Interviewer: The target is a dinitrogenase iron-molybdenum cofactor biosynthesis protein from Desulfovibrionales: MKVAIPTVGTRVDEHFGHARTFTIFALNDANEVIEEETFFPPSGCGCKSTVGVTMQAKGVSIMLAGNIGQGAINKMAEHGITVIRGCEGEIRDVLTRWTNGEIKDQNILCNHEGCTH

The starting design is an 82-residue minibinder: SNMSLKQKLWFYYDKFYPIIKAAKDLSKKDKDKFFNYLDDRMEEAEEKPKETKKKFKKQLKKTKNKDQKKMLKIFIKLIENA

A model of the two together, with the target as the first chain:
Amino acid sequence: MKVAIPTVGTRVDEHFGHARTFTIFALNDANEVIEEETFFPPSGCGCKSTVGVTMQAKGVSIMLAGNIGQGAINKMAEHGITVIRGCEGEIRDVLTRWTNGEIKDQNILCNHEGCTH
Amino acid sequence: SNMSLKQKLWFYYDKFYPIIKAAKDLSKKDKDKFFNYLDDRMEEAEEKPKETKKKFKKQLKKTKNKDQKKMLKIFIKLIENA
């Protein structure tokens, strides 16, 4: 299973639309990281359809993202990618919390009470 | 430039992102909401440019921050010229 995270440095990128780096983790059946890859979308083009196509081709099925619009979520779903929104902090911590079932798919956007802080 | 409409929209998204992120007259919540709105409109603009332009015009009427307004005006013009 492969999980992608929009990344700035070692942390989740706050805004998917601006993301210039994605970190892709390959997990085994024990949810241990067995591979890590960095993907750099083409400069000057943050085109989500290109990201979706590329992530799908790499075998990504899950994206752990910060702020992202519902339309962008739907677009990723067209490429077989389930998006978990409202993630923040260190990408390794976010990944670990997700594999432990501590992060659920939530339709709670960061502009309401209950947003991940 | 030989950029497509999509490339032009994303180019200006990237130019305005740090400016709007740094804006002192907008709360973090308002900035996040605006960028989520833009994420959705960027996906629509490729397939439904006329409808997306209409939505940008509606948003422009509600927008008070000068940099957000400038960005929306540029997006509207880019769609009109496509």

Where do they meet?

Designer: Binder helix 1 lies against the target's His15, Gly17, His18, Gly46 and Cys47 and forms a salt bridge with its Glu14. Helix 2 reaches target His15, Gly17, Lys48, Asn67 and Gly69. All structures and binding changes here are computed predictions, not observations.

Interviewer: Judge the K6W+D14N candidate: does binding drop?

Designer: Yes, predicted binding drops. In the starting design, Lys6 rests on target Cys47, and Asp14 grazes target His18 and Arg20. The candidate has no reliable pose, so either the added bulk or the lost charges could be responsible.

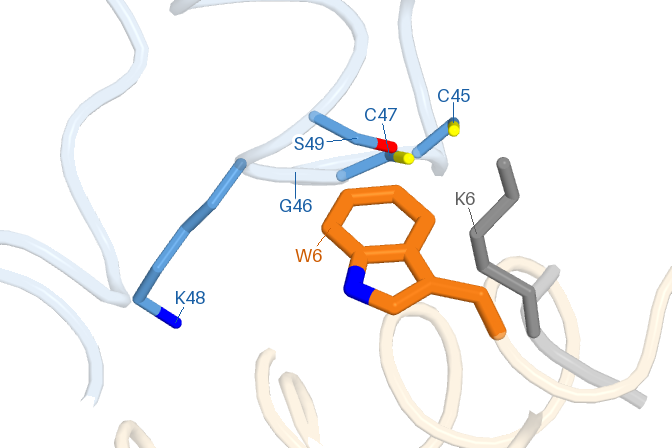
K6W overlaid on the earlier pose near target Cys47, with the old side chain gray, the new one orange and target residues blue. The close-ups each come from a single predicted structure, whose polar contacts are dashed; the discussion ignores those that don't recur across predictions.

Interviewer: Hypothetically, would Y17S+D40Y make binding worse or better?

Designer: Worse, by prediction. Binder Tyr17 lies against target His15 and His18, while binder Asp40 skims target Gly71 and Ala72. No dependable pose emerges, but serine plausibly gives up ring packing, and tyrosine may crowd the target helix.

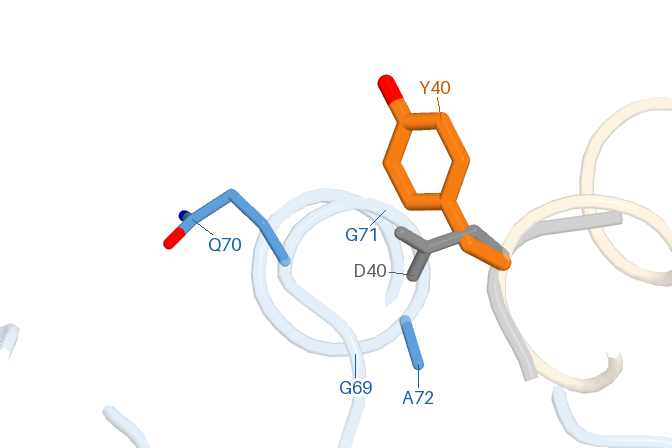
D40Y overlaid on the earlier pose, beside target Gly69, Gly71 and Ala72.

Interviewer: Is it true, as my colleague thinks, that E43D binds more poorly than the working design?

Designer: No, predicted binding is comparable. Binder Glu43 leans on target Lys48, and the shorter aspartate keeps that contact and forms a salt bridge. Either acid seems to serve, so Glu43 stays.

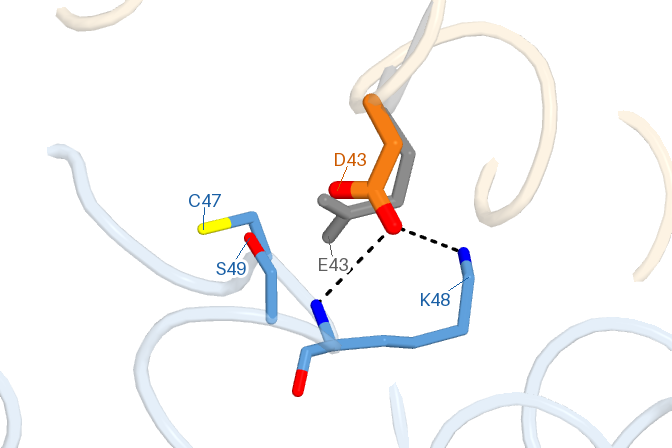
E43D near target Lys48 and Ser49, with the old binder overlaid on the new pose.

Interviewer: How does K6I+K21L fare?

Designer: It fares far better in the prediction and becomes the working design. Binder Lys6 touches target Cys47, whereas Ile6 has no lasting contact. Binder Lys21 pairs with target Glu14, whereas Leu21 just brushes target His15. Binder Tyr13 gains a hydrogen bond to the target's His18 backbone. The helix may settle more favorably, but these contacts hardly explain so large a gain, and neither substitution can be credited alone.

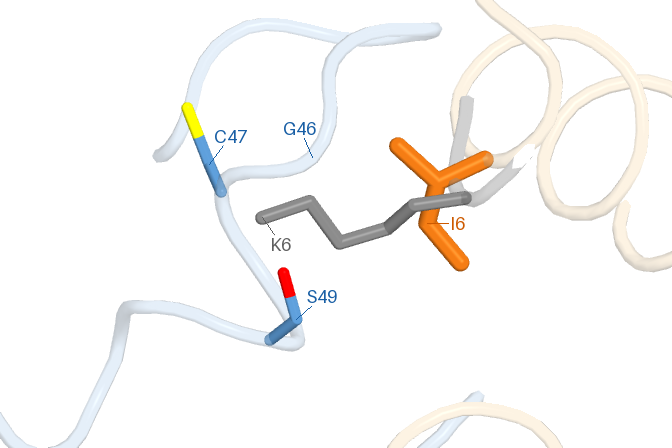
K6I with target Gly46, Cys47 and Ser49.

Interviewer: Would ordering D14R+Y17D give me a better binder than I have now?

Designer: No, a far worse one is predicted, with no trustworthy pose. Binder Asp14 now forms a salt bridge with target Arg20, which arginine would probably repel. Binder Tyr17 hydrogen-bonds to target His15 and packs against it and His18, a span aspartate is unlikely to cover.

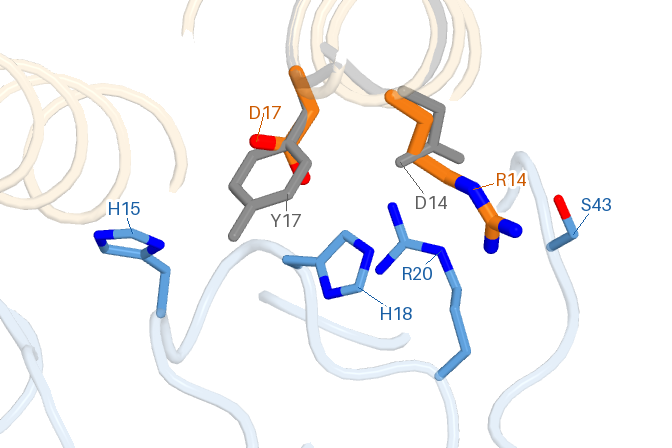
D14R+Y17D overlaid on the earlier pose, near target His15, His18 and Arg20.

Interviewer: Sort K28L+D39E into one of three bins: stronger, weaker or no change.

Designer: Weaker, by a large predicted margin. Leucine cannot keep binder Lys28's salt bridge to target Glu14. Binder Asp39 touches target Phe16 and hydrogen-bonds to the target backbone at Gly17 and Gly69, a fit that extra length might disturb. The candidate's placement is too uncertain to tell.

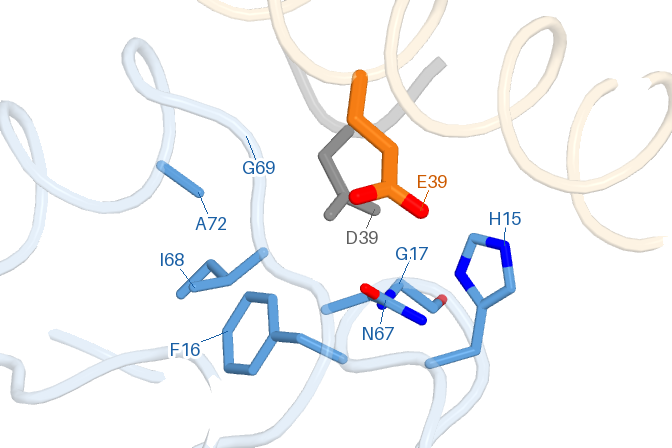
D39E with target Phe16, Gly17 and Gly69.

Interviewer: Judge F35V+E46S: does binding drop?

Designer: Yes, modelled binding drops. Binder Val35 still meets target His15, as Phe35 does, while Ser46 loses Glu46's faint contact with target Ser49. Binder Asp14 gains a hydrogen bond to target His18, but binder Tyr13 and Asp39 lose theirs to the target backbone, and Trp10 leaves target Gly17. The larger ring may help seat both helices.

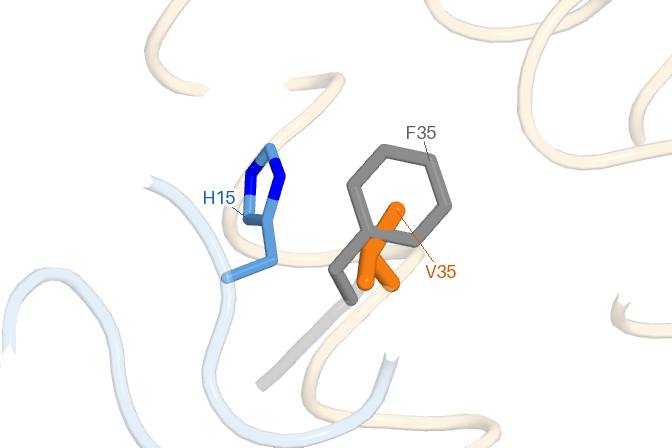
F35V beside target His15.

Interviewer: Would E43D+E47D make binding worse or better?

Designer: Neither, in the prediction. Binder Glu43 now rests on target Lys75, which Asp43 scarcely reaches, and binder position 47 has no stable contact with either acid. Length seems to matter little here, and the working design stands.

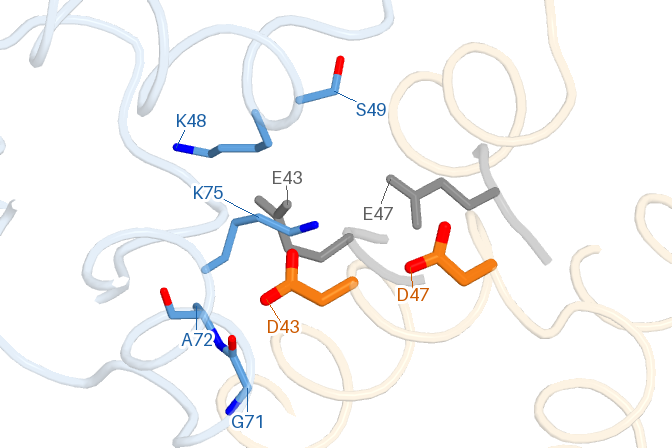
E43D+E47D with target Lys48, Ser49 and Lys75.

Interviewer: My colleague thinks Y17W+E43T binds more poorly. Is that true?

Designer: Yes, predicted binding is far poorer, with no convincing pose. Tryptophan lacks the hydroxyl of binder Tyr17, which hydrogen-bonds to target His15, and threonine removes the binder's charge beside target Lys75. An aromatic ring alone may not suffice at position 17, though the effects are not separated.

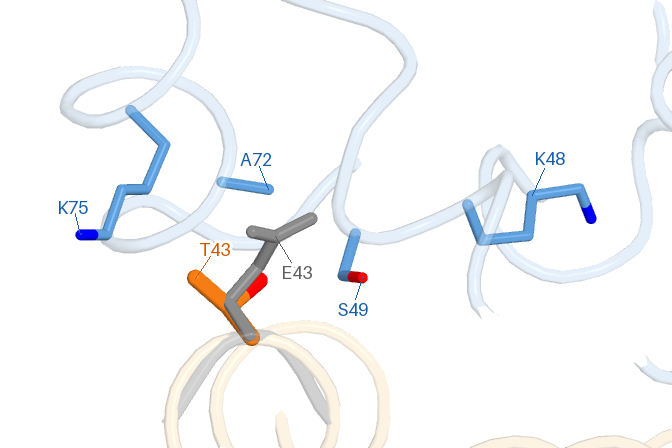
E43T overlaid on the earlier pose, near target Lys48 and Lys75.

Interviewer: Briefly, how does Y13D+E46W fare against the working design?

Designer: It is predicted to fare far worse and cannot be placed reliably. Binder Tyr13 covers target Gly17 and His18 and bonds to the latter's backbone, whereas binder Glu46 only grazes target Ser49. Losing the tyrosine seems the likelier cause.

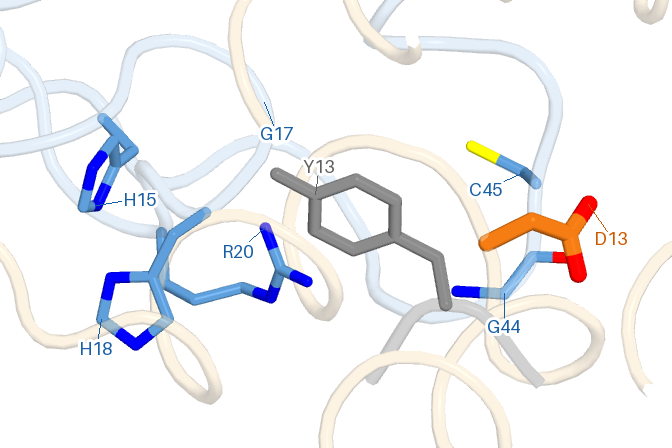
Y13D overlaid on the earlier pose, near target Gly17, His18 and Arg20.

Interviewer: Would ordering W10Q+D40Q give me a better binder?

Designer: No, expect a far worse one. Binder position 10 shifts from target Gly17 to Gly46. Binder Asp40 sits on target Gly69 and hydrogen-bonds to the backbone of Gly71 and Ala72, while Gln40 merely skims Gly71. An acid suits the exposed amides at the start of a helix, which may explain part of the loss. Binder Tyr13 also loses its backbone bond, and new bonds to target Gly44 and Asn67 apparently cannot compensate.

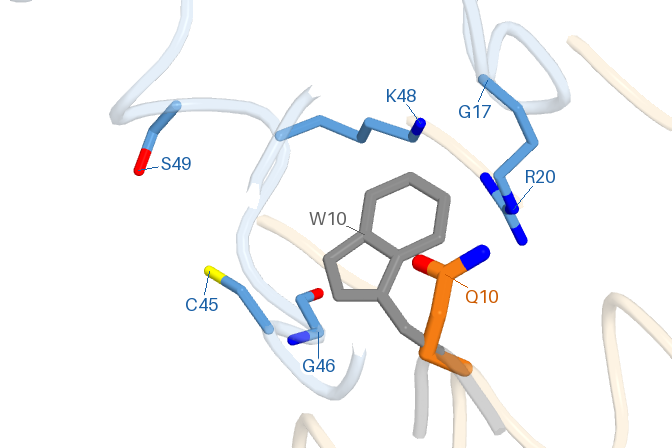
W10Q with target Gly17, Cys45 and Gly46.

Interviewer: Sort D32E: stronger, weaker or no change?

Designer: Weaker, as computed. Binder Asp32 hydrogen-bonds to target His15 despite the like charge of target Glu14 nearby. Glu32 stays against target Asn67 and adds a backbone bond there, but loses His15, and binder Tyr13 loses its bond to target His18. Despite gains elsewhere, the shorter acid seems to fit better.

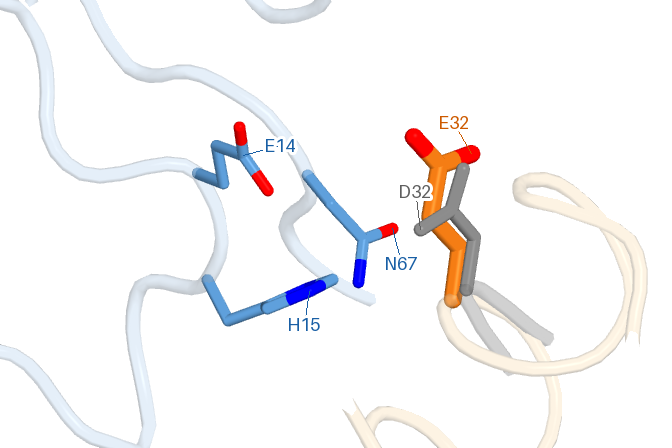
D32E with target Glu14, His15 and Asn67.

Interviewer: Judge W10K: does binding drop?

Designer: No, predicted binding climbs, and Lys10 joins the working design. Trp10 lies on target Gly17, whereas lysine reaches target Cys47, and binder Asp39 loses its bond to the Gly17 backbone. A long, flexible, positive side chain may suit the target's glycine-rich loop, though the contacts do not establish why.

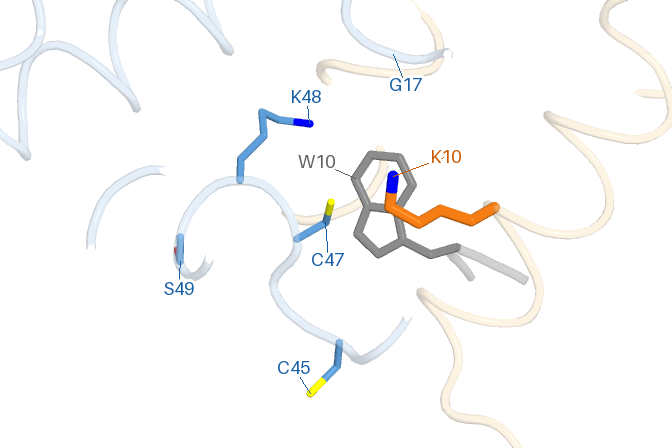
W10K with target Gly17, Cys45 and Cys47.

Interviewer: Hypothetically, would D39E alone make binding worse or better?

Designer: Far worse, by prediction. Binder Asp39 now touches target Gly17 and holds target Lys48 through a salt bridge and a backbone hydrogen bond. Glu39 trades Lys48 for target Phe16 and backbone bonds to Gly17 and Gly69. Binder Glu43 picks up the salt bridge, while binder Asp40 slips off target Gly71. The rearrangement apparently costs more than it returns in this setting.

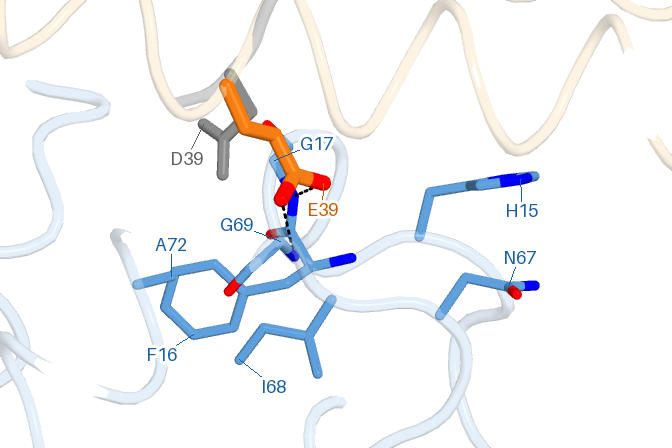
D39E with target Phe16, Gly17 and Gly69.

Interviewer: Is my colleague right that Q7N binds more poorly?

Designer: Yes, the prediction agrees. Binder Gln7 rests on target Gly44, while the shorter asparagine bonds to the target's Ser43 backbone. Binder Lys10 gains target Arg20, but binder Glu43 loses its packing on target Lys48 and its bond to the Ser49 backbone. Glutamine's reach may keep that loop aligned with the binder.

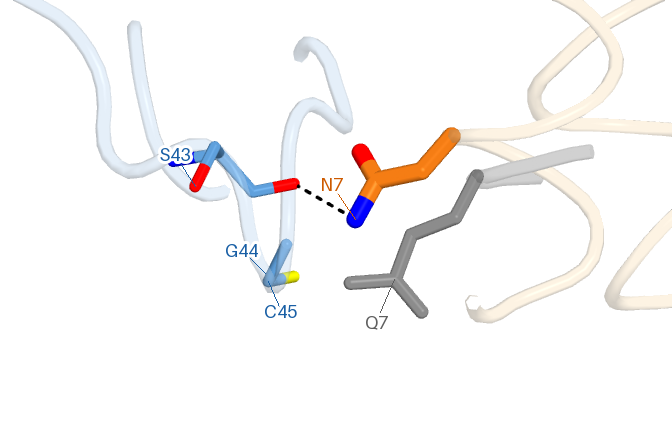
Q7N with target Ser43, Gly44 and Cys45.

Interviewer: How does I6K+K33F fare against the working design?

Designer: It fares worse in the model. Binder Ile6 brushes target Cys45 and Gly46, and Lys6 settles on Gly46. Neither residue at binder position 33 holds the target. Some packing appears elsewhere, but binder Gln7 leaves target Gly44, and binder Asp14 and Glu43 lose their bonds to target Arg20 and Ser49. Either substitution could drive that shift.

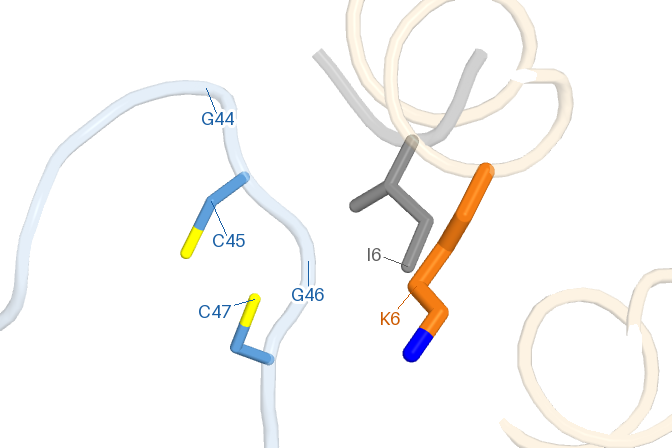
I6K with target Gly44, Cys45 and Gly46.

Interviewer: Would ordering D39E+R41P give me a better binder?

Designer: Yes, a far better one is predicted, and both substitutions are kept. Binder Glu39 exchanges Asp39's contacts with target Gly17 and Lys48 for packing on Phe16 and a bond to the Gly69 backbone. Binder Ile6 and Gln7 gain target Gly44 and Ser43 respectively, while binder Asp40 leaves target Gly69 and Gly71. Neither Arg41 nor Pro41 steadily touches the target, yet proline reverses the outcome of D39E alone. It may bend or loosen helix 2 so that glutamate fits, although its effect without Glu39 is unknown.

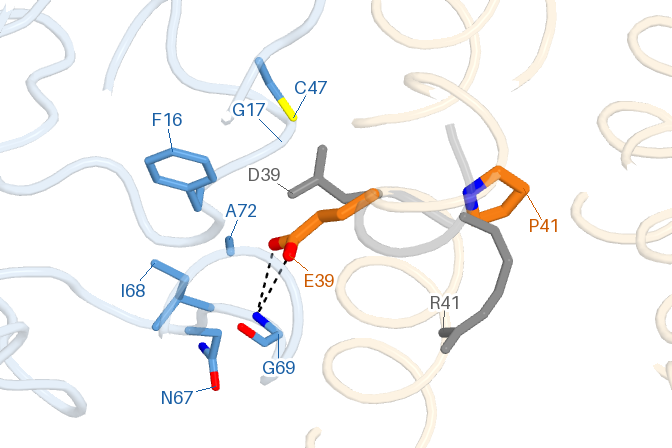
D39E+R41P with target Phe16, Gly17 and Gly69.

Interviewer: Which design is best overall?

Designer: The one carrying K6I+W10K+K21L+D39E+R41P, which has a confidently modelled interface and is predicted to bind far better than the start: SNMSLIQKLKFYYDKFYPIILAAKDLSKKDKDKFFNYLEDPMEEAEEKPKETKKKFKKQLKKTKNKDQKKMLKIFIKLIENA

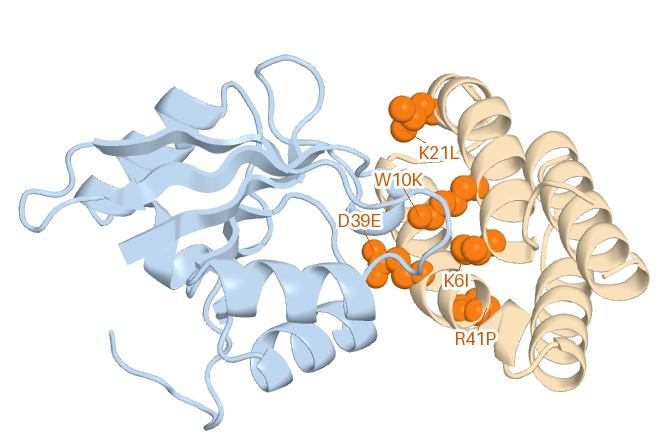
The final complex, with the target pale blue, the binder pale orange and side chains that differ from the start as orange spheres.

Interviewer: What does this target want from a binder?

Designer: The predictions favor aromatic rings around the target's His15 and His18, supplied by binder Tyr13, Tyr17 and Phe35, with both tyrosines also hydrogen-bonding. Complementary charges flank them: binder Asp14 meets target Arg20, and binder Lys28 meets target Glu14. That evidence comes from paired substitutions, as does the support for binder Ile6 and Leu21.

Single substitutions favor binder Gln7 and Lys10 along the target's Ser43 to Cys47 loop, and the short Asp32 against target His15 and Asn67. Further along helix 2, Asn36 and Glu39 bond to the target backbone at Ile68 and Gly69, while Asp40 and Glu43 engage target Lys48. Binder position 43 accepts either acid in the earlier designs.

The predictions argue against replacing the binder's two interface tyrosines, breaking the flanking salt bridges, shortening Gln7, lengthening Asp32 or introducing Glu39 without Pro41.